# Shaping a minibinder against bleomycin resistance protein

The binder covered a patch of bacterial bleomycin resistance protein made of strands, neighboring loops and a short stretch of helix. The strands offered mostly polar and charged side chains, while one loop presented a leucine beside a tryptophan.

Target sequence: MNSANLSPAIPQLPSGDIEKTAQFMEQKLGFKVVAKMIEHGFLSVKRGSCEIHFWRTASETDAKNLGSQSSCYIRVENVENLFSEFKDRGVVFRYELTRQLWGMNEMQIDDPYLNAIRFGESFE

Starting binder, 64 residues long: MRKMKLTDKQIEDYIYNLKRGDLRFQVISVIKEAGTPEQYARAKRALEEGDFDEMRAVLREVYQ

This is the structural model for those sequences.
Amino acid sequence: MNSANLSPAIPQLPSGDIEKTAQFMEQKLGFKVVAKMIEHGFLSVKRGSCEIHFWRTASETDAKNLGSQSSCYIRVENVENLFSEFKDRGVVFRYELTRQLWGMNEMQIDDPYLNAIRFGESFE
Amino acid sequence: MRKMKLTDKQIEDYIYNLKRGDLRFQVISVIKEAGTPEQYARAKRALEEGDFDEMRAVLREVYQ
């Protein structure tokens, strides 16, 4: 008689080009591709316990329109180390690592389709 | 909590995300704690009306 246990949520984000998104997530953000199904417009990437899915939209324009309204927040341990890694990988930031007024040391990267991906660690 | 200053760039980054419908709770909450009740009311109205020039003005008053 066990209660149900939930796993971490998986963001599902739009992409106009699955290969382009896979390359960005792998090369810039250090995720590993778990599944890349170009014919079906599906991508799964994972880093640690963080898994993200991308689905292909009808057009590049649709992806940017939907992506500009999509975001996910990823909690990080040792966010300063991640920031240094991203800098070394040549990541372009919407904003670099900043101690935000809401108590999170966080950074934001917009992916090629304007999905806002935030990485943050609580300080204090 | 210590009141922090925001640069012009930080304010524009907030406005960018507010325009896309993001970070609204976070921004309003910090204005509620750091600003006056009147500034908080102005910020809430600004978001309801989509008046991001007014929101920028409130952020500058509170954090600059």
């Amino acid at each position: 008689m066990n209660s149900a246990n939930l796993s971490p949520a998986i963001p599902q984000l739009p992409s106009g080009d699955i290969e382009k998104t896979a390359q960005f997530m792998e090369q810039k953000l250090g995720f590993k591709v778990v599944a890349k199904m170009i014919e079906h417009g599906f991508l799964s990437v994972k880093r640690g316990s963080c898994e993200i899915h991308f689905w292909r939209t009808a057009s590049e324009t649709d992806a940017k329109n939907l992506g500009s309204q999509s975001s996910c927040y990823i909690r990080v341990e040792n966010v300063e180390n991640l920031f240094s890694e991203f800098k070394d990988r040549g990541v372009v930031f919407r904003y670099e690592l900043t101690r935000q007024l809401w108590g999170m040391n966080e950074m934001q990267i917009d992916d090629p389709y304007l999905n806002a991906i935030r990485f943050g660690e609580s300080f204090e | 909590m210590r009141k922090m200053k925001l640069t012009d760039k930080q304010i524009e980054d907030y406005i960018y995300n507010l325009k896309r419908g993001d970070l609204r709770f976070q921004v309003i909450s910090v204005i509620k704690e750091a600003g006056t009740p009147e500034q908080y009311a102005r910020a809430k109205r600004a978001l309801e009306e989509g008046d991001f020039d007014e929101m920028r003005a409130v952020l500058r008053e509170v954090y600059q």

Each variant was built on the best design so far, called the reference, and compared with it. All structures were computer models, and all effects on binding were predicted from them rather than measured. Mutations always refer to the binder, and residues numbered above 64 belong to the target.

## The first helix and the loop after it

The first variant changed Asp13 to Asn and Leu23 to Trp. Asp13 had rested against the target's Tyr95, and Leu23 against Trp102 and Arg118. The variant was predicted to bind more weakly. It could not be placed reliably on the target, so no contacts explained the result.

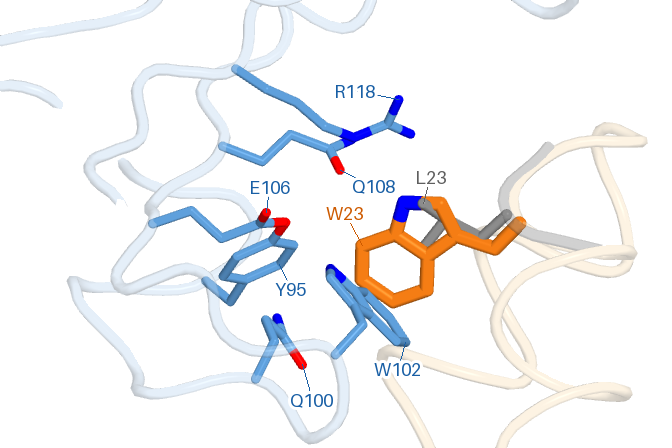
Leu23 to Trp near target Trp102, Glu106 and Arg118, with the old side chain in gray, the new one in orange and target residues in blue. Here and below, any dashes link polar atoms that lie close in one sampled model; only those that persist from model to model count as bonds in the text.

Next came Lys9 to Thr and Tyr14 to Arg, both in the first helix. Lys9 had grazed the target's Arg94, while Tyr14 hydrogen-bonded to Gln100 and leaned on Trp102. The predicted effect was strongly negative, and no dependable arrangement emerged. A charged side chain may have been a poor neighbor for the target's hydrophobic loop.

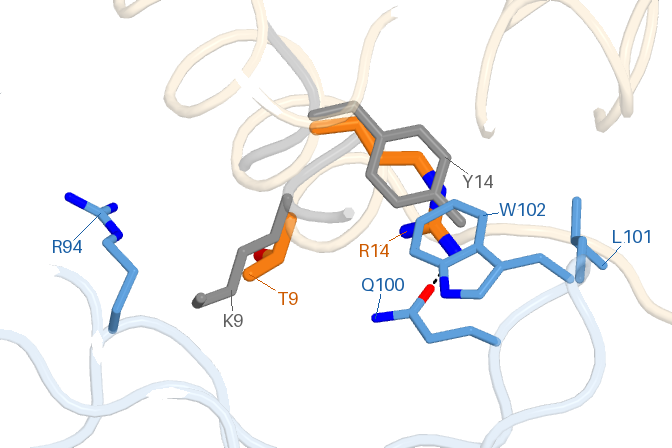
Tyr14 to Arg and Lys9 to Thr, with target Arg94, Gln100, Leu101 and Trp102.

Tyr14 to Phe removed the tyrosine's hydroxyl and was paired with Arg20 to Ile. Arg20 had hydrogen-bonded to the target's backbone at Gly67, Ser68, Ser70 and Leu114. This was a far poorer predicted binder, with an uncertain position on the target. Isoleucine's side chain cannot donate hydrogen bonds, which plausibly contributed.

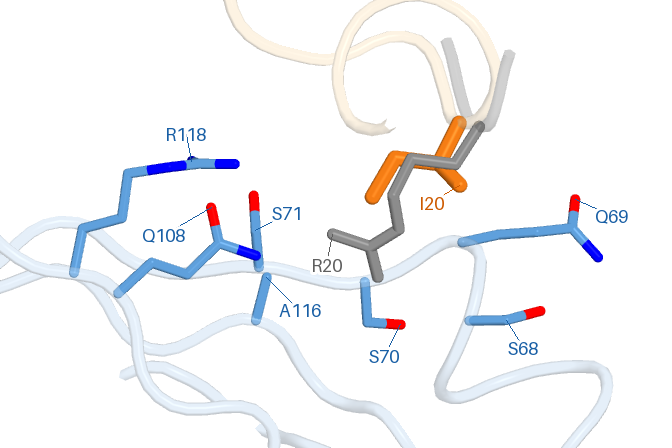
Arg20 to Ile beside target Ser68, Gln69 and Ser70.

The same positions, facing the tryptophan loop and the target's backbone, were then changed from Tyr14 to Ala and Arg20 to Lys. Binding was predicted to be much weaker, and the complex was again unresolved. Lysine kept the charge without arginine's broad hydrogen-bonding head, and alanine gave up most of the packing surface. Either loss could have mattered.

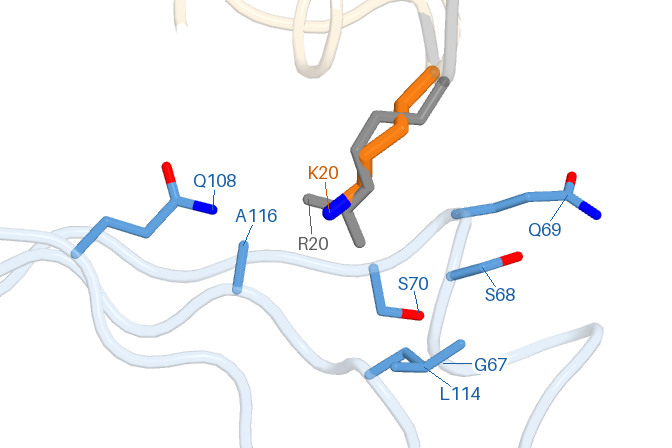
Arg20 to Lys near target Gly67, Ser68, Ser70 and Leu114.

In the binder's loop, Asp22 to Glu came with Leu23 to Lys. Asp22 had made a hydrogen bond to the target's Ser71 and a salt bridge to Arg118, while Leu23 lay against Trp102 and Arg118. The variant was predicted to bind more tightly and became the reference. Glu22 kept aspartate's partners. Lys23 preserved leucine's packing and added a salt bridge to Glu106. That gain may have outweighed both the nearby positive charge of Arg118 and the loss of Arg20's bond to Gly67, although neither mutation was tested alone.

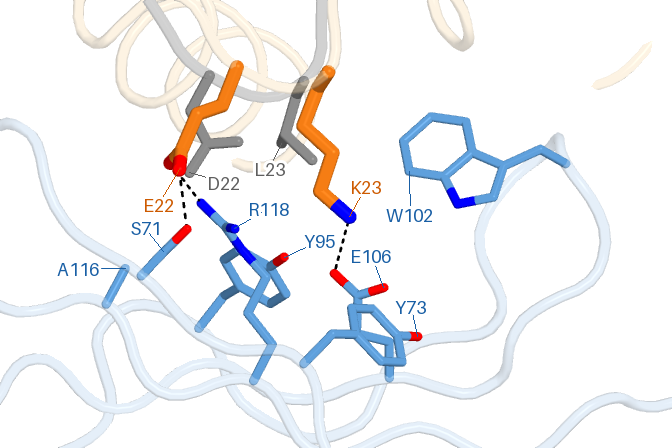
Leu23 to Lys and Asp22 to Glu, with target Ser71, Trp102, Glu106 and Arg118.

## The tryptophan loop and the polar surface beside it

Tyr14 to Leu was combined with Ser29 to Tyr. In the new reference, Tyr14 bonded to the target's Gln100 and touched Leu101 and Trp102, while Ser29, in the second helix, had no lasting partner on the target. The predicted effect was negative. Leu14 retained only Trp102 and Tyr29 gained nothing, so reduced contact without compensation was a possible cause.

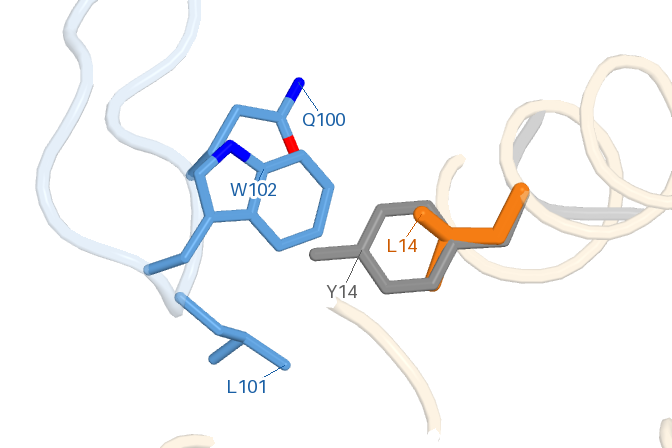
Tyr14 to Leu beside target Gln100, Leu101 and Trp102.

Another variant carried Glu22 to Tyr and Val30 to Gly. Glu22 had engaged the target's Ser71 and Arg118, and Val30 had sat against Leu101. It was a much poorer predicted binder, with no trustworthy placement. Tyrosine could not supply the salt bridge, and glycine may have both reduced packing and loosened the second helix.

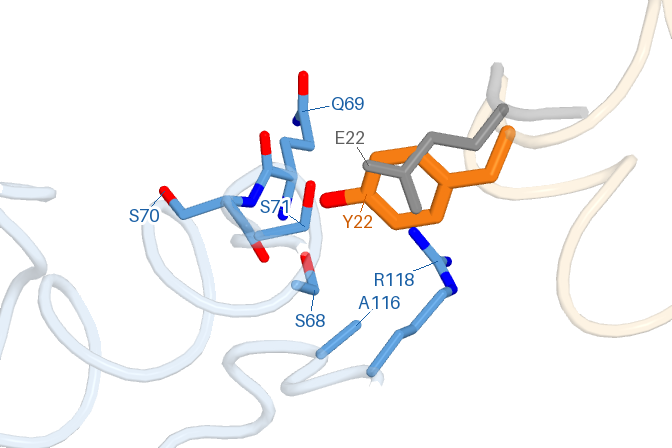
Glu22 to Tyr near target Ser71, Ala116 and Arg118.

Arg20 to Val and Gln26 to Glu altered the arginine that reached the target's backbone and a glutamine resting on Trp102. Predicted binding was far weaker. Glu26 still met Trp102, but Val20 only brushed Ser68 and Gln69. The missing backbone hydrogen bonds were the likelier explanation.

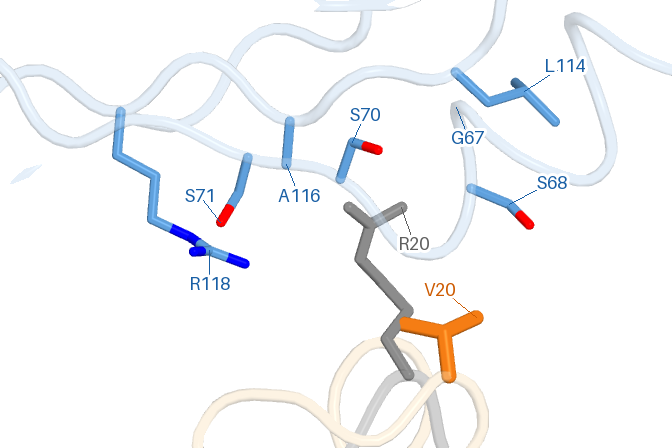
Arg20 to Val with target Ser68, Ser70, Leu114 and Ala116.

Lys9 to Ala accompanied Asn17 to Gln. Lys9 had skimmed the target's Arg94 and Tyr95, whereas Asn17 hydrogen-bonded to Gln108 and Arg118. The predicted effect was strongly negative, and the model gave no reliable contacts. Glutamine carries the same amide on a longer arm, so reach may have mattered at position 17.

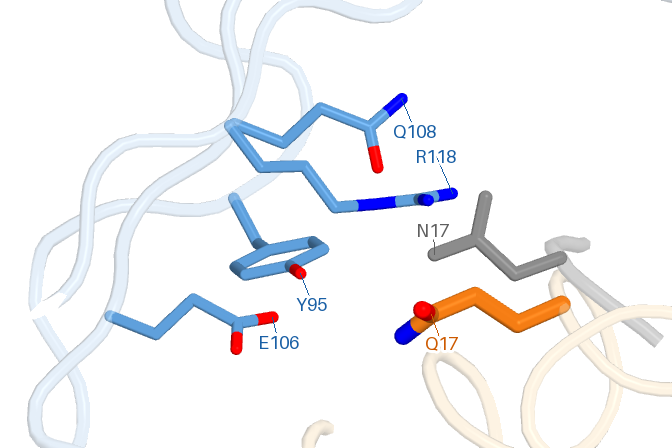
Asn17 to Gln among target Tyr95, Glu106, Gln108 and Arg118.

Gln10 to Lys and Gln26 to Arg replaced a glutamine in faint contact with the target's Thr98 and another lying on Trp102. The pair made a poorer predicted binder. Yet Lys10 gained hydrogen bonds to Thr98 and the backbone of Arg99, and Arg26 stayed on Trp102. The contacts did not account for the decline.

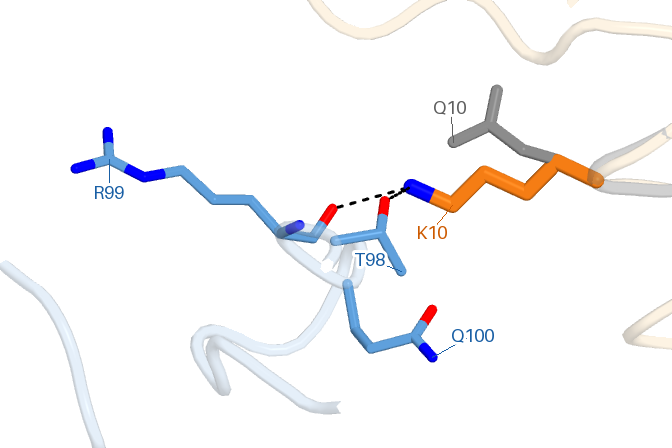
Gln10 to Lys beside target Thr98, Arg99 and Gln100.

## Around the target's Glu106 and Arg118

Leu6 to Phe, Gln10 to Lys and Lys23 to Thr were introduced together. Leu6 had touched the target's Leu101, Gln10 had grazed Thr98, and Lys23 had paired with Glu106 while lying along Trp102 and Arg118. This variant was predicted to bind much more weakly. Phe6 kept Leu101, Lys10 again bonded to Thr98 and Arg99, and Tyr14 added packing against Gln100. Thr23, however, had no consistent contact, suggesting that the shorter side chain cost more than the additions returned.

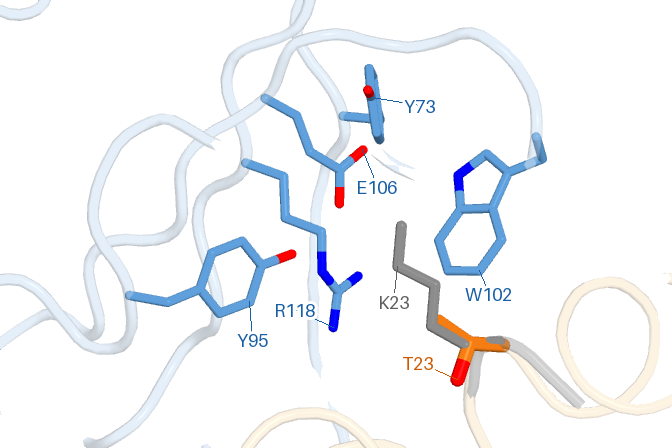
Lys23 to Thr with target Trp102, Glu106 and Arg118.

Glu22 to Arg and Lys23 to Glu swapped the loop's charges, alongside Lys9 to Leu at the fringe near Arg94 and Tyr95. Glu22 had paired with the target's Arg118, and Lys23 with Glu106. The predicted effect was negative. Arg22 found the backbone of Ser68 and Ser70, and Glu23 formed a salt bridge to Arg118, while Leu9 made no lasting contact. But Glu23 also sat near the negative Glu106, Asn17 lost its bond to Arg118, and Arg20 let go of Ser68. Repulsion and disturbed neighbors probably offset the new bonds.

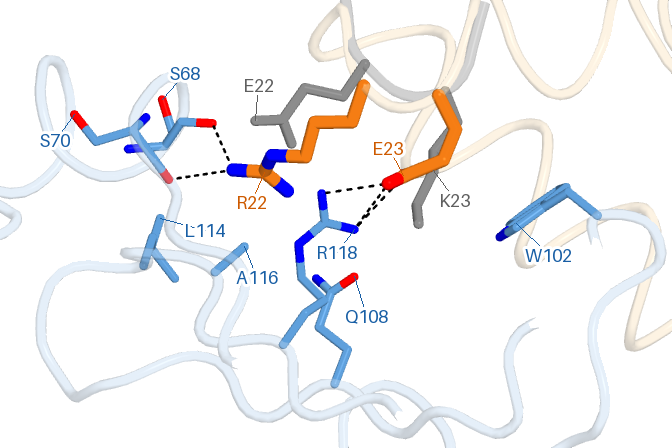
Glu22 to Arg and Lys23 to Glu near target Ser68, Ser70, Trp102 and Arg118.

## Along the face of the first helix

Leu6 to Phe was next paired with Tyr14 to Arg. Both old residues had touched the target's Leu101, with Tyr14 also reaching Gln100 and Trp102. The result was a far poorer predicted binder that could not be positioned with confidence. Phe6 had kept its contact in an earlier variant, so suspicion fell more on arginine beside the hydrophobic loop.

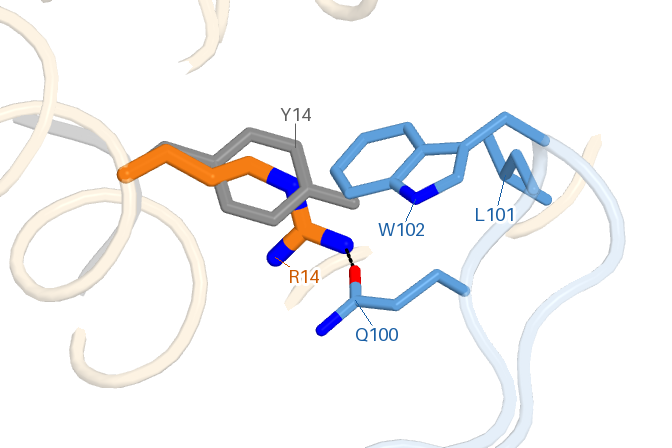
Tyr14 to Arg with target Gln100, Leu101 and Trp102.

Tyr14 to Leu and Asn17 to Leu replaced the hydrogen-bonding partners of the target's Gln100 and of Gln108 and Arg118, respectively. Binding was predicted to be much weaker. Both leucines settled against Trp102. The binder's Tyr16 switched from Asp110 to Gln108, and Arg20 lost its packing against Ser68 and its bond to Leu114. Removing Asn17 may have unsettled the surrounding polar network.

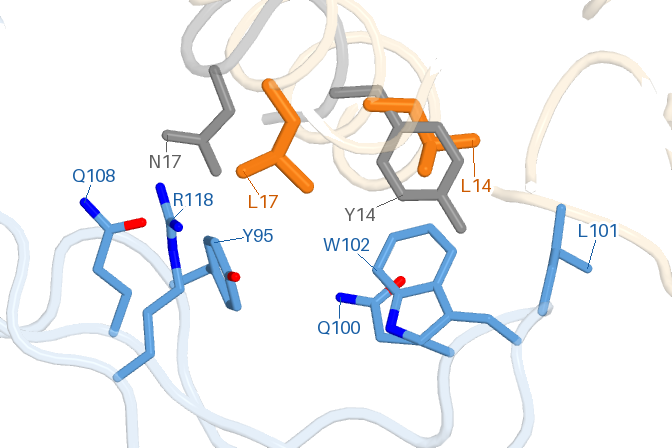
Asn17 to Leu and Tyr14 to Leu near target Gln100, Trp102, Gln108 and Arg118.

Tyr16 to Ser came with Arg20 to Asn. Tyr16 had lain against the target's Arg94 and bonded to Asp110, while Arg20 held the backbone of Ser68, Ser70 and Leu114. The predicted effect was strongly negative, leaving no credible bound arrangement. Both replacements were polar, but perhaps too short to span the same gaps.

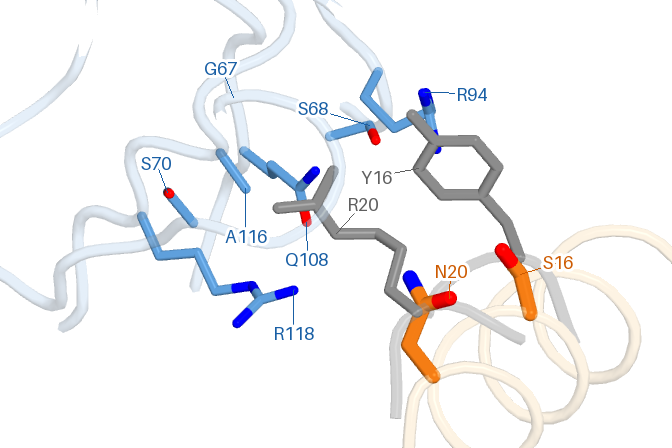
Arg20 to Asn and Tyr16 to Ser, with target Ser68, Ser70, Arg94 and Gln108.

Asn17 to Val and Lys23 to Leu changed residues that had bonded to the target's strands, Asn17 at Gln108 and Arg118, and Lys23 at Glu106. This was a much poorer predicted binder, and its placement was uncertain. Leu23 had fitted in the starting design, so the loss of Asn17's amide likely added to the cost of removing the salt bridge.

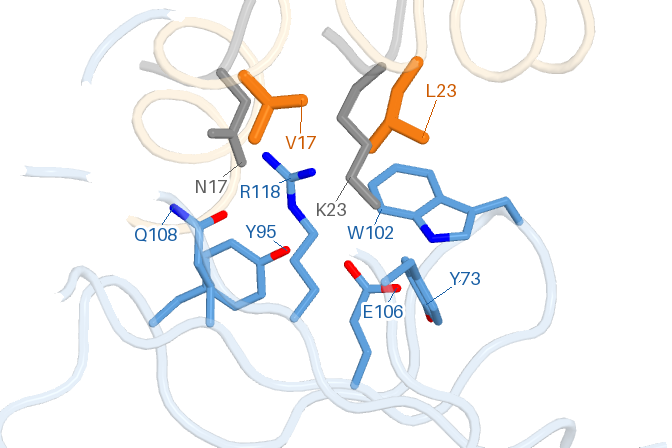
Lys23 to Leu and Asn17 to Val near target Trp102, Glu106, Gln108 and Arg118.

## Around the target's Leu101 and Trp102

In the second helix, Gln26 to Glu was combined with Val30 to Pro. Gln26 had rested on the target's Trp102, and Val30 on Leu101. The variant was predicted to bind more tightly, and both mutations were carried forward. The new residues kept the same partners, so the contacts left the gain unexplained. Proline often disrupts helices, but here it may have adjusted the local shape favorably.

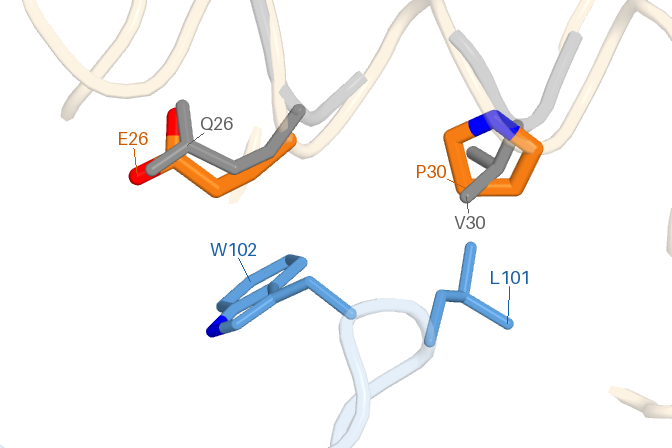
Val30 to Pro and Gln26 to Glu beside target Leu101 and Trp102.

Met1 to Ile, Tyr14 to Ile and Tyr63 to Trp were made on that reference. Met1 had no stable contact, Tyr14 engaged the target's Gln100, Leu101 and Trp102, and Tyr63, in the fourth helix, touched Leu101. The predicted effect was positive, and this variant became the reference. Ile1 only grazed Leu101, Ile14 kept just Trp102, and Trp63 lay against Leu101. The bond to Gln100 was evidently dispensable in this setting. A better hydrophobic fit around the loop was plausible, but no single mutation could be credited.

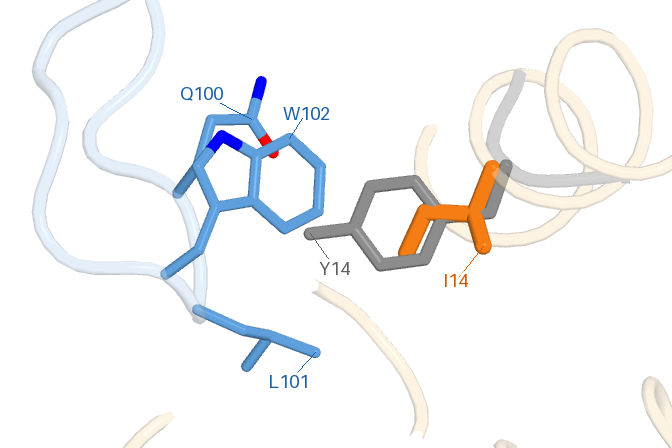
Tyr14 to Ile with target Gln100, Leu101 and Trp102.

## The interface as a whole

That variant was the best overall and a far better predicted binder than the start. It carried Met1 to Ile, Tyr14 to Ile, Asp22 to Glu, Leu23 to Lys, Gln26 to Glu, Val30 to Pro and Tyr63 to Trp.

Final binder: IRKMKLTDKQIEDIIYNLKRGEKRFEVISPIKEAGTPEQYARAKRALEEGDFDEMRAVLREVWQ

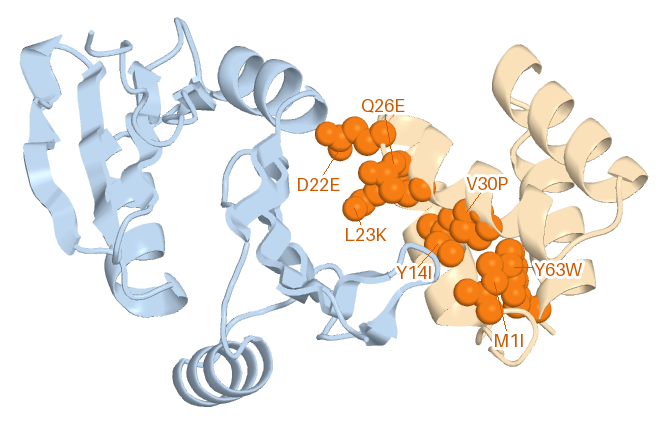
The final complex, with the target in pale blue, the binder in pale orange and side chains that differ from the start as orange spheres.

Because mutations always came in groups, preferences at single positions remained inferences. The predictions favored a polar center with side chains of the right reach: the binder's Asn17 for the target's Gln108 and Arg118, and Arg20 for the backbone of Ser68, Ser70 and Leu114. Every variant that replaced either was predicted to bind far more weakly. Nearby, Tyr16 bonded to Asp110, and Asp13 paired with Arg94. In the binder's loop, the favored arrangement was an acid at position 22 for Ser71 and Arg118, followed by a lysine that lay along Trp102 and reached Glu106.

Around the target's hydrophobic loop, the predictions favored packing, with the binder's Met4, Leu6, Pro30 and Trp63 against Leu101, and Ile14 and Glu26 against Trp102. Position 14 accommodated tyrosine or isoleucine, although variants with other hydrophobic residues there fared worse. The changes to avoid, as far as the predictions went, were arginine at 14, replacement of Asn17 or Arg20, reversed charges at 22 and 23, and side chains too small to reach the target from 16, 23 or 30.